User: How can a small protein grip a site made mostly of strands, where backbone groups need hydrogen bonds and greasy side chains lie among charged ones? The target is an acylphosphatase from Actinomycetes, and the design is a 63-residue minibinder.

Target: MKPVPGAPEVPDYGRHMQGHDSHRSVRATIWVRGRVQQVGFRWWTRARALEIGLTGYTSNLGDGRVQVVAEGSRADCERLLAALRGPGTPGQVSGVTEIWTAVGDGYEGFAIR

Starting binder: QRLIDISKLSPEERRLFDELLDGPGSPEINPAVRAEVVTEEGRIDAEAFMRYIRRELAERRAR

Predicted structure:
Amino acid sequence: MKPVPGAPEVPDYGRHMQGHDSHRSVRATIWVRGRVQQVGFRWWTRARALEIGLTGYTSNLGDGRVQVVAEGSRADCERLLAALRGPGTPGQVSGVTEIWTAVGDGYEGFAIR
Amino acid sequence: QRLIDISKLSPEERRLFDELLDGPGSPEINPAVRAEVVTEEGRIDAEAFMRYIRRELAERRAR
Repeated sequence: MKPVPGAPEVPDYGRHMQGHDSHRSVRATIWVRGRVQQVGFRWWTRARALEIGLTGYTSNLGDGRVQVVAEGSRADCERLLAALRGPGTPGQVSGVTEIWTAVGDGYEGFAIR
Repeated sequence: QRLIDISKLSPEERRLFDELLDGPGSPEINPAVRAEVVTEEGRIDAEAFMRYIRRELAERRAR
């Protein structure tokens, strides 16, 4: 009768069924430079991340950058990166840099912080 | 492309790792370091970043 840990939402139950493909094995930590604060950038990023099926968060940094932390398959994180580098972002992106790490404690949903 | 396994970082390495990701010493802010550890595609090379972290720790201990 107890809920199963790690599977909080009904629409996502199919994704964790692919255990050996490591779809949830990576984290991308991403920094976005440019005119990206106070232009709806974090909301836009969250919408893209949810459409792709990523978990994580995005946050304004004190130096004017936006940080994006995304967990999911490598391919899905690369899709988010492509969106951040592509046309259609709010504001104006002048640069995007990322680092790839093993996942840690994990995230629920995709938050704006 | 290699992953950084943050569970294997020493406490000092982890503190500098976290400091650099969010602080003014970030490879994103320092152009010379960015040229060293960030690829032309905008990705941080894991091996280069770990070399940078270990070098920075050694320099801090020597100060």

Expert: It has to cover the greasy surface while giving polar groups partners to replace the water they lose. Every structure and effect on binding described here comes from computation, not experiment. Each trial alters the best design so far, called the template.

User: What would you expect from the binder loop substitutions Q1E, E28Y and I29Y?

Expert: The starting binder cannot be placed reliably on the target, so the old residues have no assignable contacts. Expect weaker binding, likely. The variant's placement is also uncertain, leaving the decline unexplained.

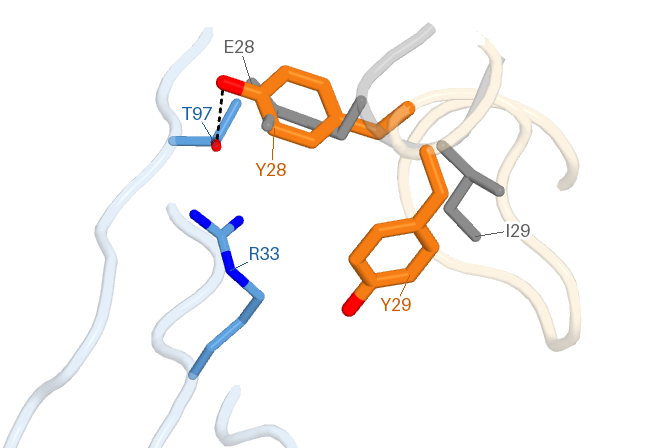
E28Y and I29Y near target R33 and T97, with the old binder laid onto the new pose; old side chains are gray, new ones orange and target residues blue. The close-ups each come from a single predicted structure, whose polar contacts are dashed; the text goes by what most predictions agree on, which may be fewer bonds.

User: Assess whether Q1L and L3F, in the binder's opening loop, damage binding.

Expert: Neither old residue has known partners. Predicted binding suffers, and the template stays. There is still no dependable pose to suggest why.

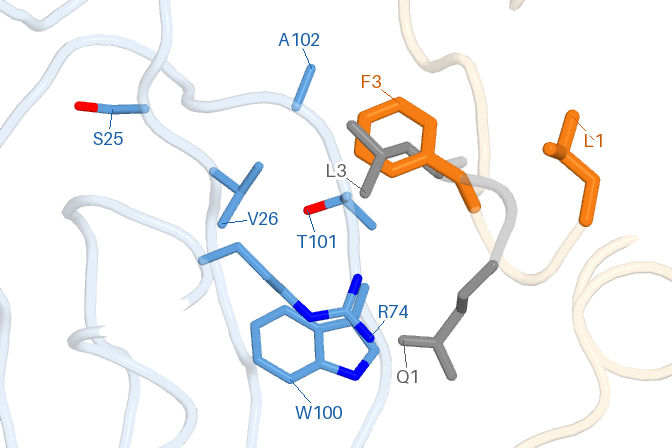
Q1L and L3F near target S25, V26, R74, W100, T101 and A102.

User: Characterise the effect of I6P, E41Q and R43K, at loop positions whose contacts are likewise unknown.

Expert: Very favourable: predicted binding improves greatly, making this the template. A defined pose appears, with binder P6 against target T101 and the backbone of binder Q41 hydrogen-bonded to target R85. Binder K43 lies on target E98 and W100, near the like charge of R74. Proline may stiffen its loop, but no single substitution can take the credit.

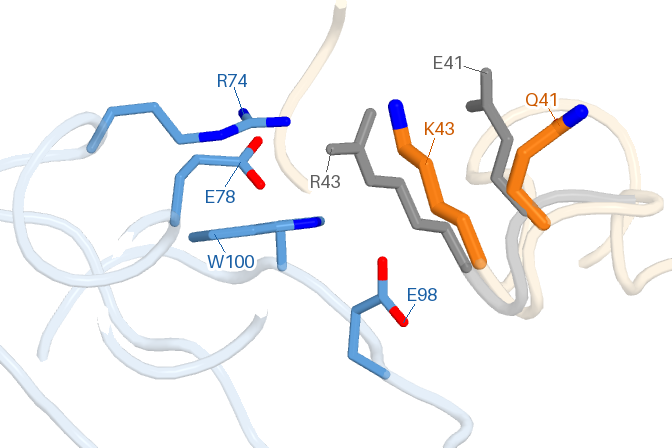
R43K and E41Q with target R74, E78, E98 and W100.

User: What would you expect from E28N with G42I?

Expert: Binder E28 forms salt bridges with target R33 and R65, touches W31 and hydrogen-bonds to T97. Binder G42, also in a loop, pairs backbone to backbone with target E98. Expect much weaker binding, with no reliable pose. Losing the charge, crowding the glycine position or both could be responsible.

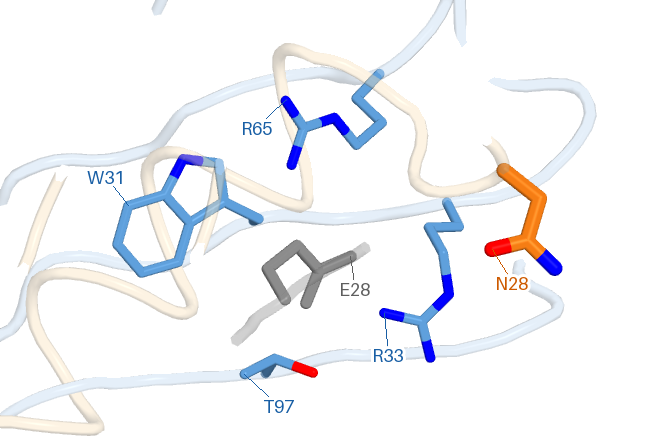
E28N laid onto the earlier pose, beside target W31, R33, R65 and T97.

User: Assess whether L3Y and E47A damage binding.

Expert: Binder L3 rests on target V26, W100, T101 and A102, while E47, in the binder's third helix, has no lasting target contact. Predicted binding improves, and both substitutions join the template. Y3 keeps those partners except V26. Elsewhere, binder I44 gains packing against target E98, and binder I4 loses it against target I99. The aromatic ring may suit this surface, though its effect cannot be separated from that of E47A.

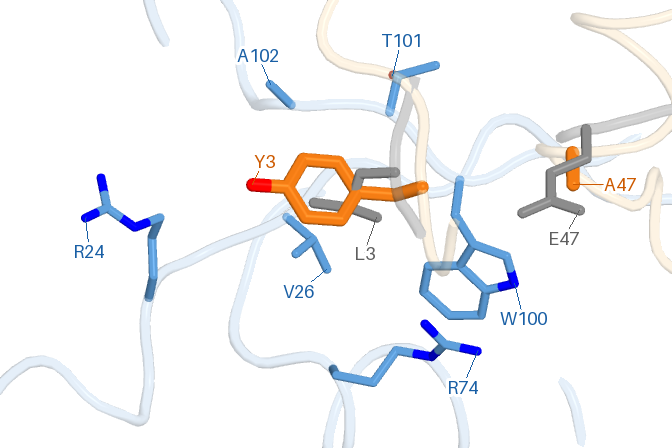
L3Y and E47A, with target R24, V26, R74, W100, T101 and A102.

User: Characterise the effect of E28D.

Expert: The binder's glutamate touches target W31, bridges to R33 and R65, and hydrogen-bonds to T97. The change is strongly favourable: predicted binding improves greatly, and D28 is carried forward. Aspartate keeps those interactions and also nestles against R33. Being one methylene shorter, it probably presents the same charge with a snugger fit and less flexibility to lose.

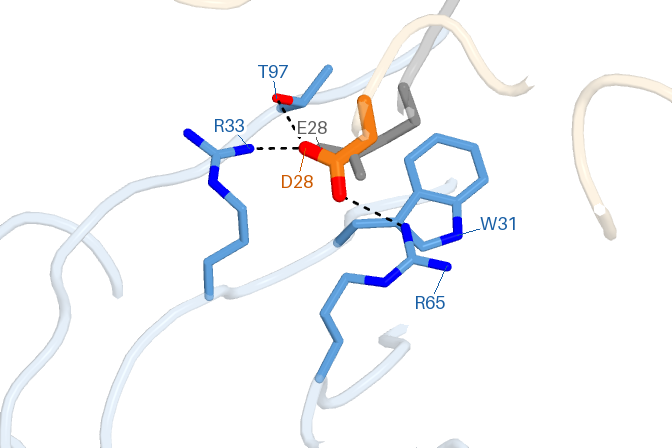
E28D among target W31, R33, R65 and T97.

User: What would you expect if I44S were applied?

Expert: Binder loop residue I44 lies across target T97, E98 and I99, and its backbone bonds to that of E98. Expect much weaker binding. Serine keeps the backbone pairing and adds a hydrogen bond to E98, but its packing shrinks to I99 alone. Other contacts shift too, with binder K43 leaving target W100. The added bond apparently cannot repay the lost nonpolar cover.

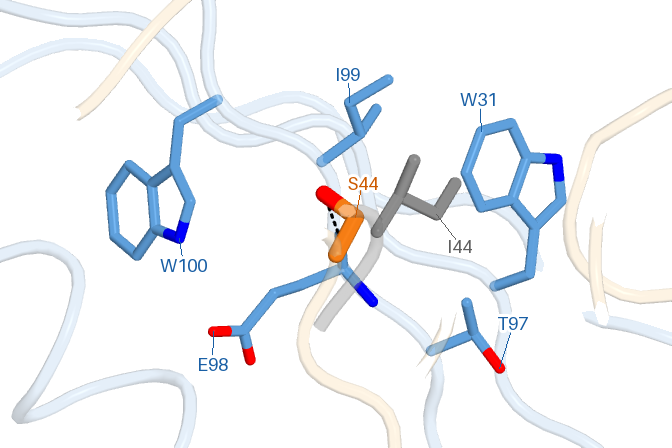
I44S with target W31, T97, E98, I99 and W100.

User: Assess whether D28S, I44M and F49P damage binding.

Expert: Binder D28 engages target R33 and R65, binder I44 covers target T97 to I99, and F49, in the binder's third helix, meets target I99. Predicted binding suffers badly, and the pose becomes uncertain. Each change is suspect: serine removes a charge, methionine alters the shape, and proline tends to break helices.

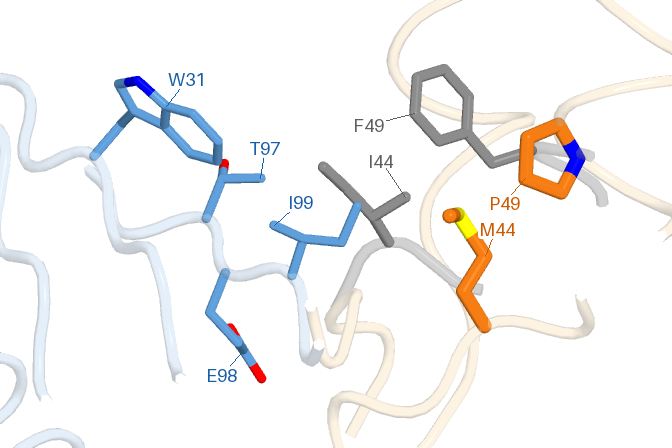
I44M and F49P laid onto the earlier pose, near target W31, T97, E98 and I99.

User: Characterise the effect of K43R, which restores the starting residue.

Expert: The binder's lysine leans on target E98 and W100, close to R74. The effect is neutral: predicted binding is about the same, so the template keeps K43. Arginine retains those contacts and adds salt bridges to target E78 and E98, perhaps offset by the cost of shedding water. This suggests that the earlier large gain owed more to I6P, E41Q or both.

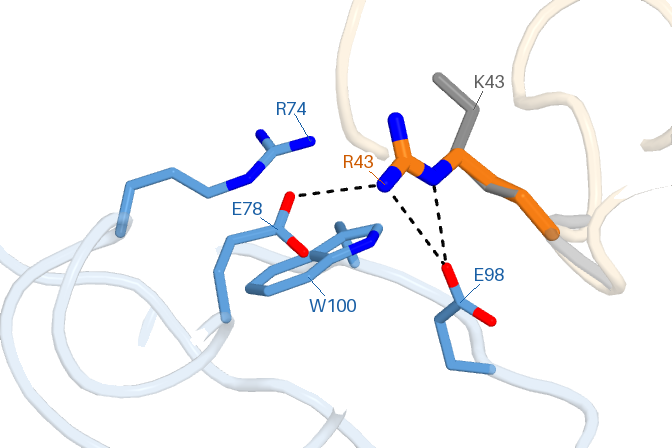
K43R beside target R74, E78, E98 and W100.

User: What would you expect from P6A, F17D and I44V?

Expert: Binder P6 touches target T101, F17 in the binder's first helix touches target I99, and binder I44 spans target T97 to I99. Expect far weaker binding, with no trustworthy placement. A carboxylate beside the greasy I99 is plausibly costly, although the two trimmed side chains may also contribute.

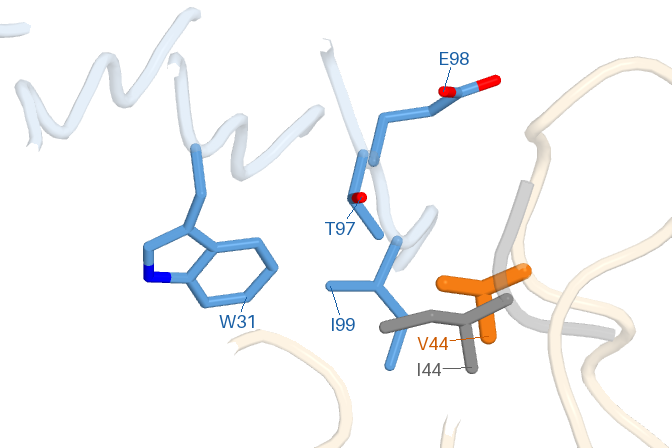
I44V laid onto the earlier pose, with target W31, T97, E98 and I99.

User: Assess whether R34D damages binding.

Expert: R34, in the binder's second helix, hydrogen-bonds to target T97 and sits near the similarly charged target R33. Predicted binding suffers severely, and no clear pose remains. Reversing the charge looks attractive, but aspartate may be too short to reach T97, and it might repel binder D28, which already engages R33.

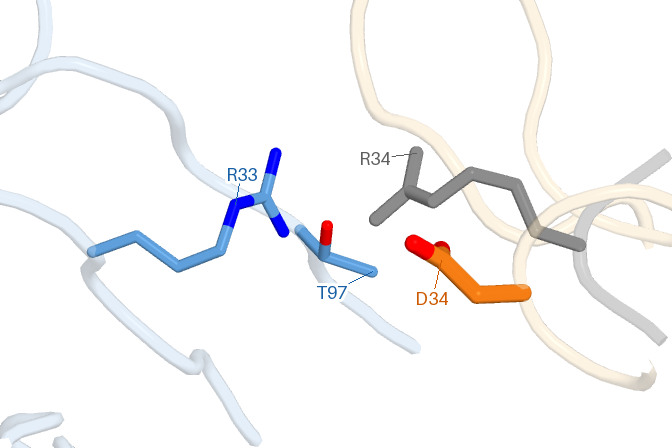
R34D with target R33 and T97.

User: Characterise the effect of L21F, R34W and G42T.

Expert: L21, in the binder's first helix, sits against target W31 and I99. Binder R34 bonds to target T97, and binder G42 to the backbone of target E98. The set is very unfavourable: predicted binding falls sharply, and the binder cannot be placed with confidence. The rings may not fit, or threonine may resist a backbone shape that glycine allows.

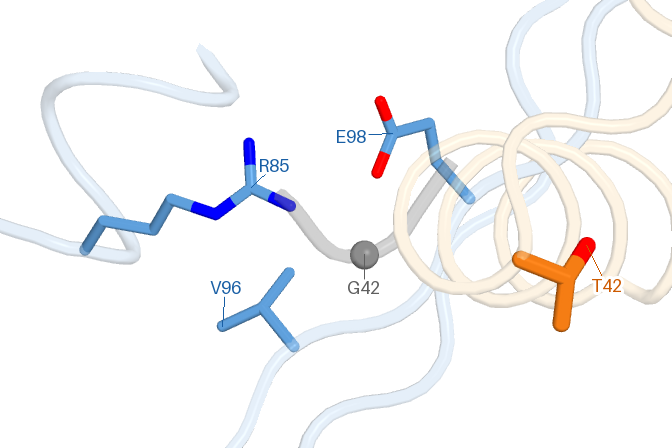
G42T laid onto the earlier pose, near target R85, V96 and E98.

User: What would you expect from F49Y?

Expert: Binder F49 presses against target I99. Expect weaker binding, likely. Tyrosine still meets I99, so the contacts do not explain the loss. Its hydroxyl may be poorly accommodated in nonpolar surroundings.

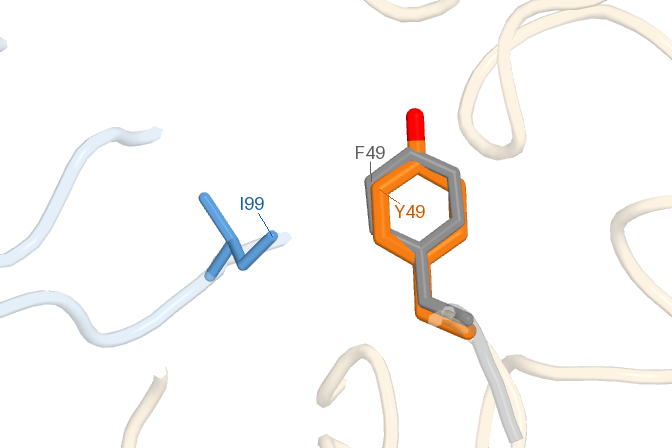
F49Y beside target I99.

User: Assess whether D28F, V38A and K43L damage binding.

Expert: Binder D28 pairs with target R33 and R65, binder loop residue V38 grazes target T97, and binder K43 rests on target E98 and W100. Predicted binding suffers heavily, leaving no settled pose. Losing the salt bridges is a likely cause, though this trial does not isolate it.

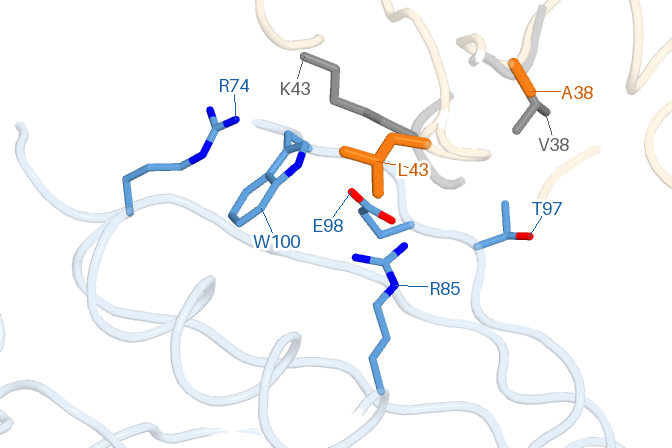
K43L and V38A laid onto the earlier pose, with target R74, R85, T97, E98 and W100.

User: Characterise the effect of L21V with K43L.

Expert: Binder L21 contacts target W31 and I99, and binder K43 contacts target E98 and W100. The pair is strongly unfavourable: modelled binding is much weaker and the placement doubtful. Valine may fall short of its partners, while leucine would remove the repulsion from target R74 but also a positive charge beside E98.

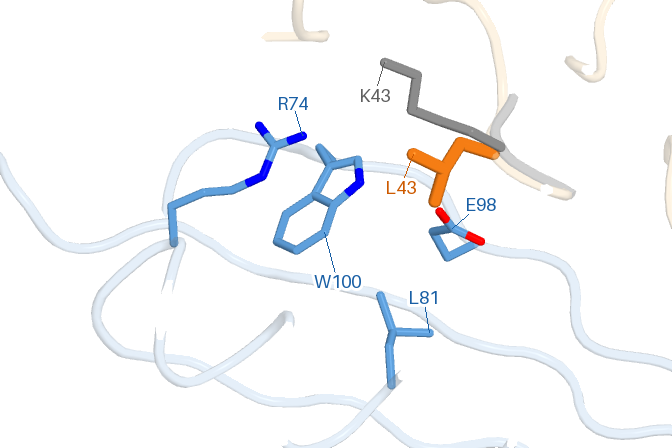
K43L laid onto the earlier pose, near target R74, L81, E98 and W100.

User: What would you expect from L21G and G42S?

Expert: Binder L21 covers target W31 and I99, while binder G42 bonds to the target backbone at E98. Expect much weaker binding, without a credible pose. Glycine at 21 removes the side chain and may loosen the helix, and serine at 42 could disturb the backbone pairing.

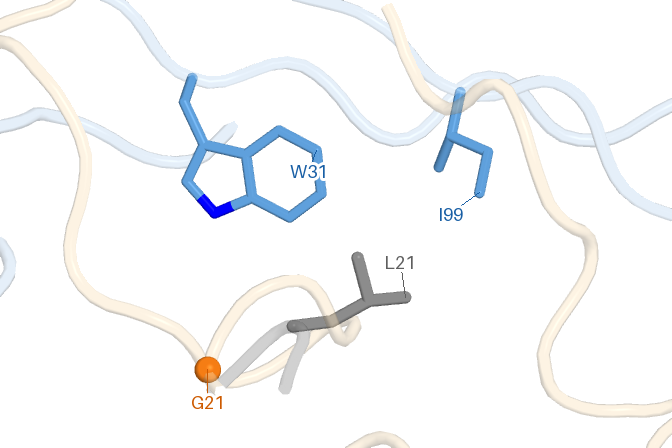
L21G laid onto the earlier pose, beside target W31 and I99.

User: Assess whether the loop substitutions I4S, S26N and V38I damage binding.

Expert: Binder I4 makes backbone hydrogen bonds with target W100 and A102. Binder S26 and V38 only brush target R65 and T97, respectively. Predicted binding suffers greatly, and the pose is unresolved. The contacts offer no clear cause, since serine could make the same backbone bonds, but isoleucine may help keep that segment extended.

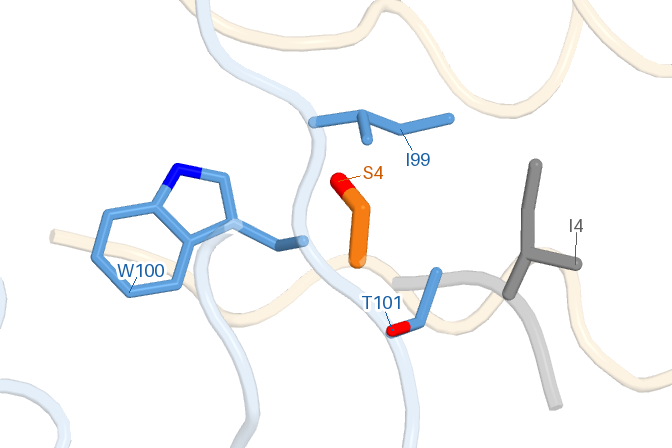
I4S laid onto the earlier pose, with target I99, W100 and T101.

User: Which design comes out best overall?

Expert: The template carrying L3Y, I6P, E28D, E41Q, R43K and E47A. It is predicted to bind far better than the start, with a confidently modelled interface.

Final binder: QRYIDPSKLSPEERRLFDELLDGPGSPDINPAVRAEVVTEQGKIDAAAFMRYIRRELAERRAR

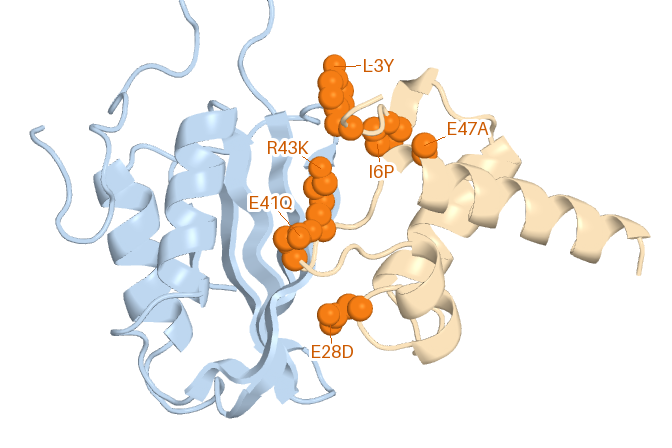
The final complex, with the target pale blue, the binder pale orange and side chains that differ from the start as orange spheres.

User: What does this target want from a binder?

Expert: The predictions favour backbone pairing along the target's strand, from binder G42 and I44 to target E98, and from binder I4 to target W100 and A102. Nonpolar side chains accompany it: binder F17, L21, I44 and F49 gather around target I99, with L21 also reaching W31. Added polarity there fares poorly, as I44S and F49Y each show alone.

They also favour a short acid, aspartate, at binder position 28 facing target R33 and R65, and arginine over aspartate at 34, within reach of target T97. Lysine and arginine serve about equally at 43, against target E98 and W100. Binder Y3 and P6 extend the interface around target T101, and binder Q41 toward target R85, though each arrives only in combination.

On the weaker evidence of combined substitutions, the predictions also argue against removing the charge at binder positions 28 or 43, resizing L21, or giving G42 a side chain.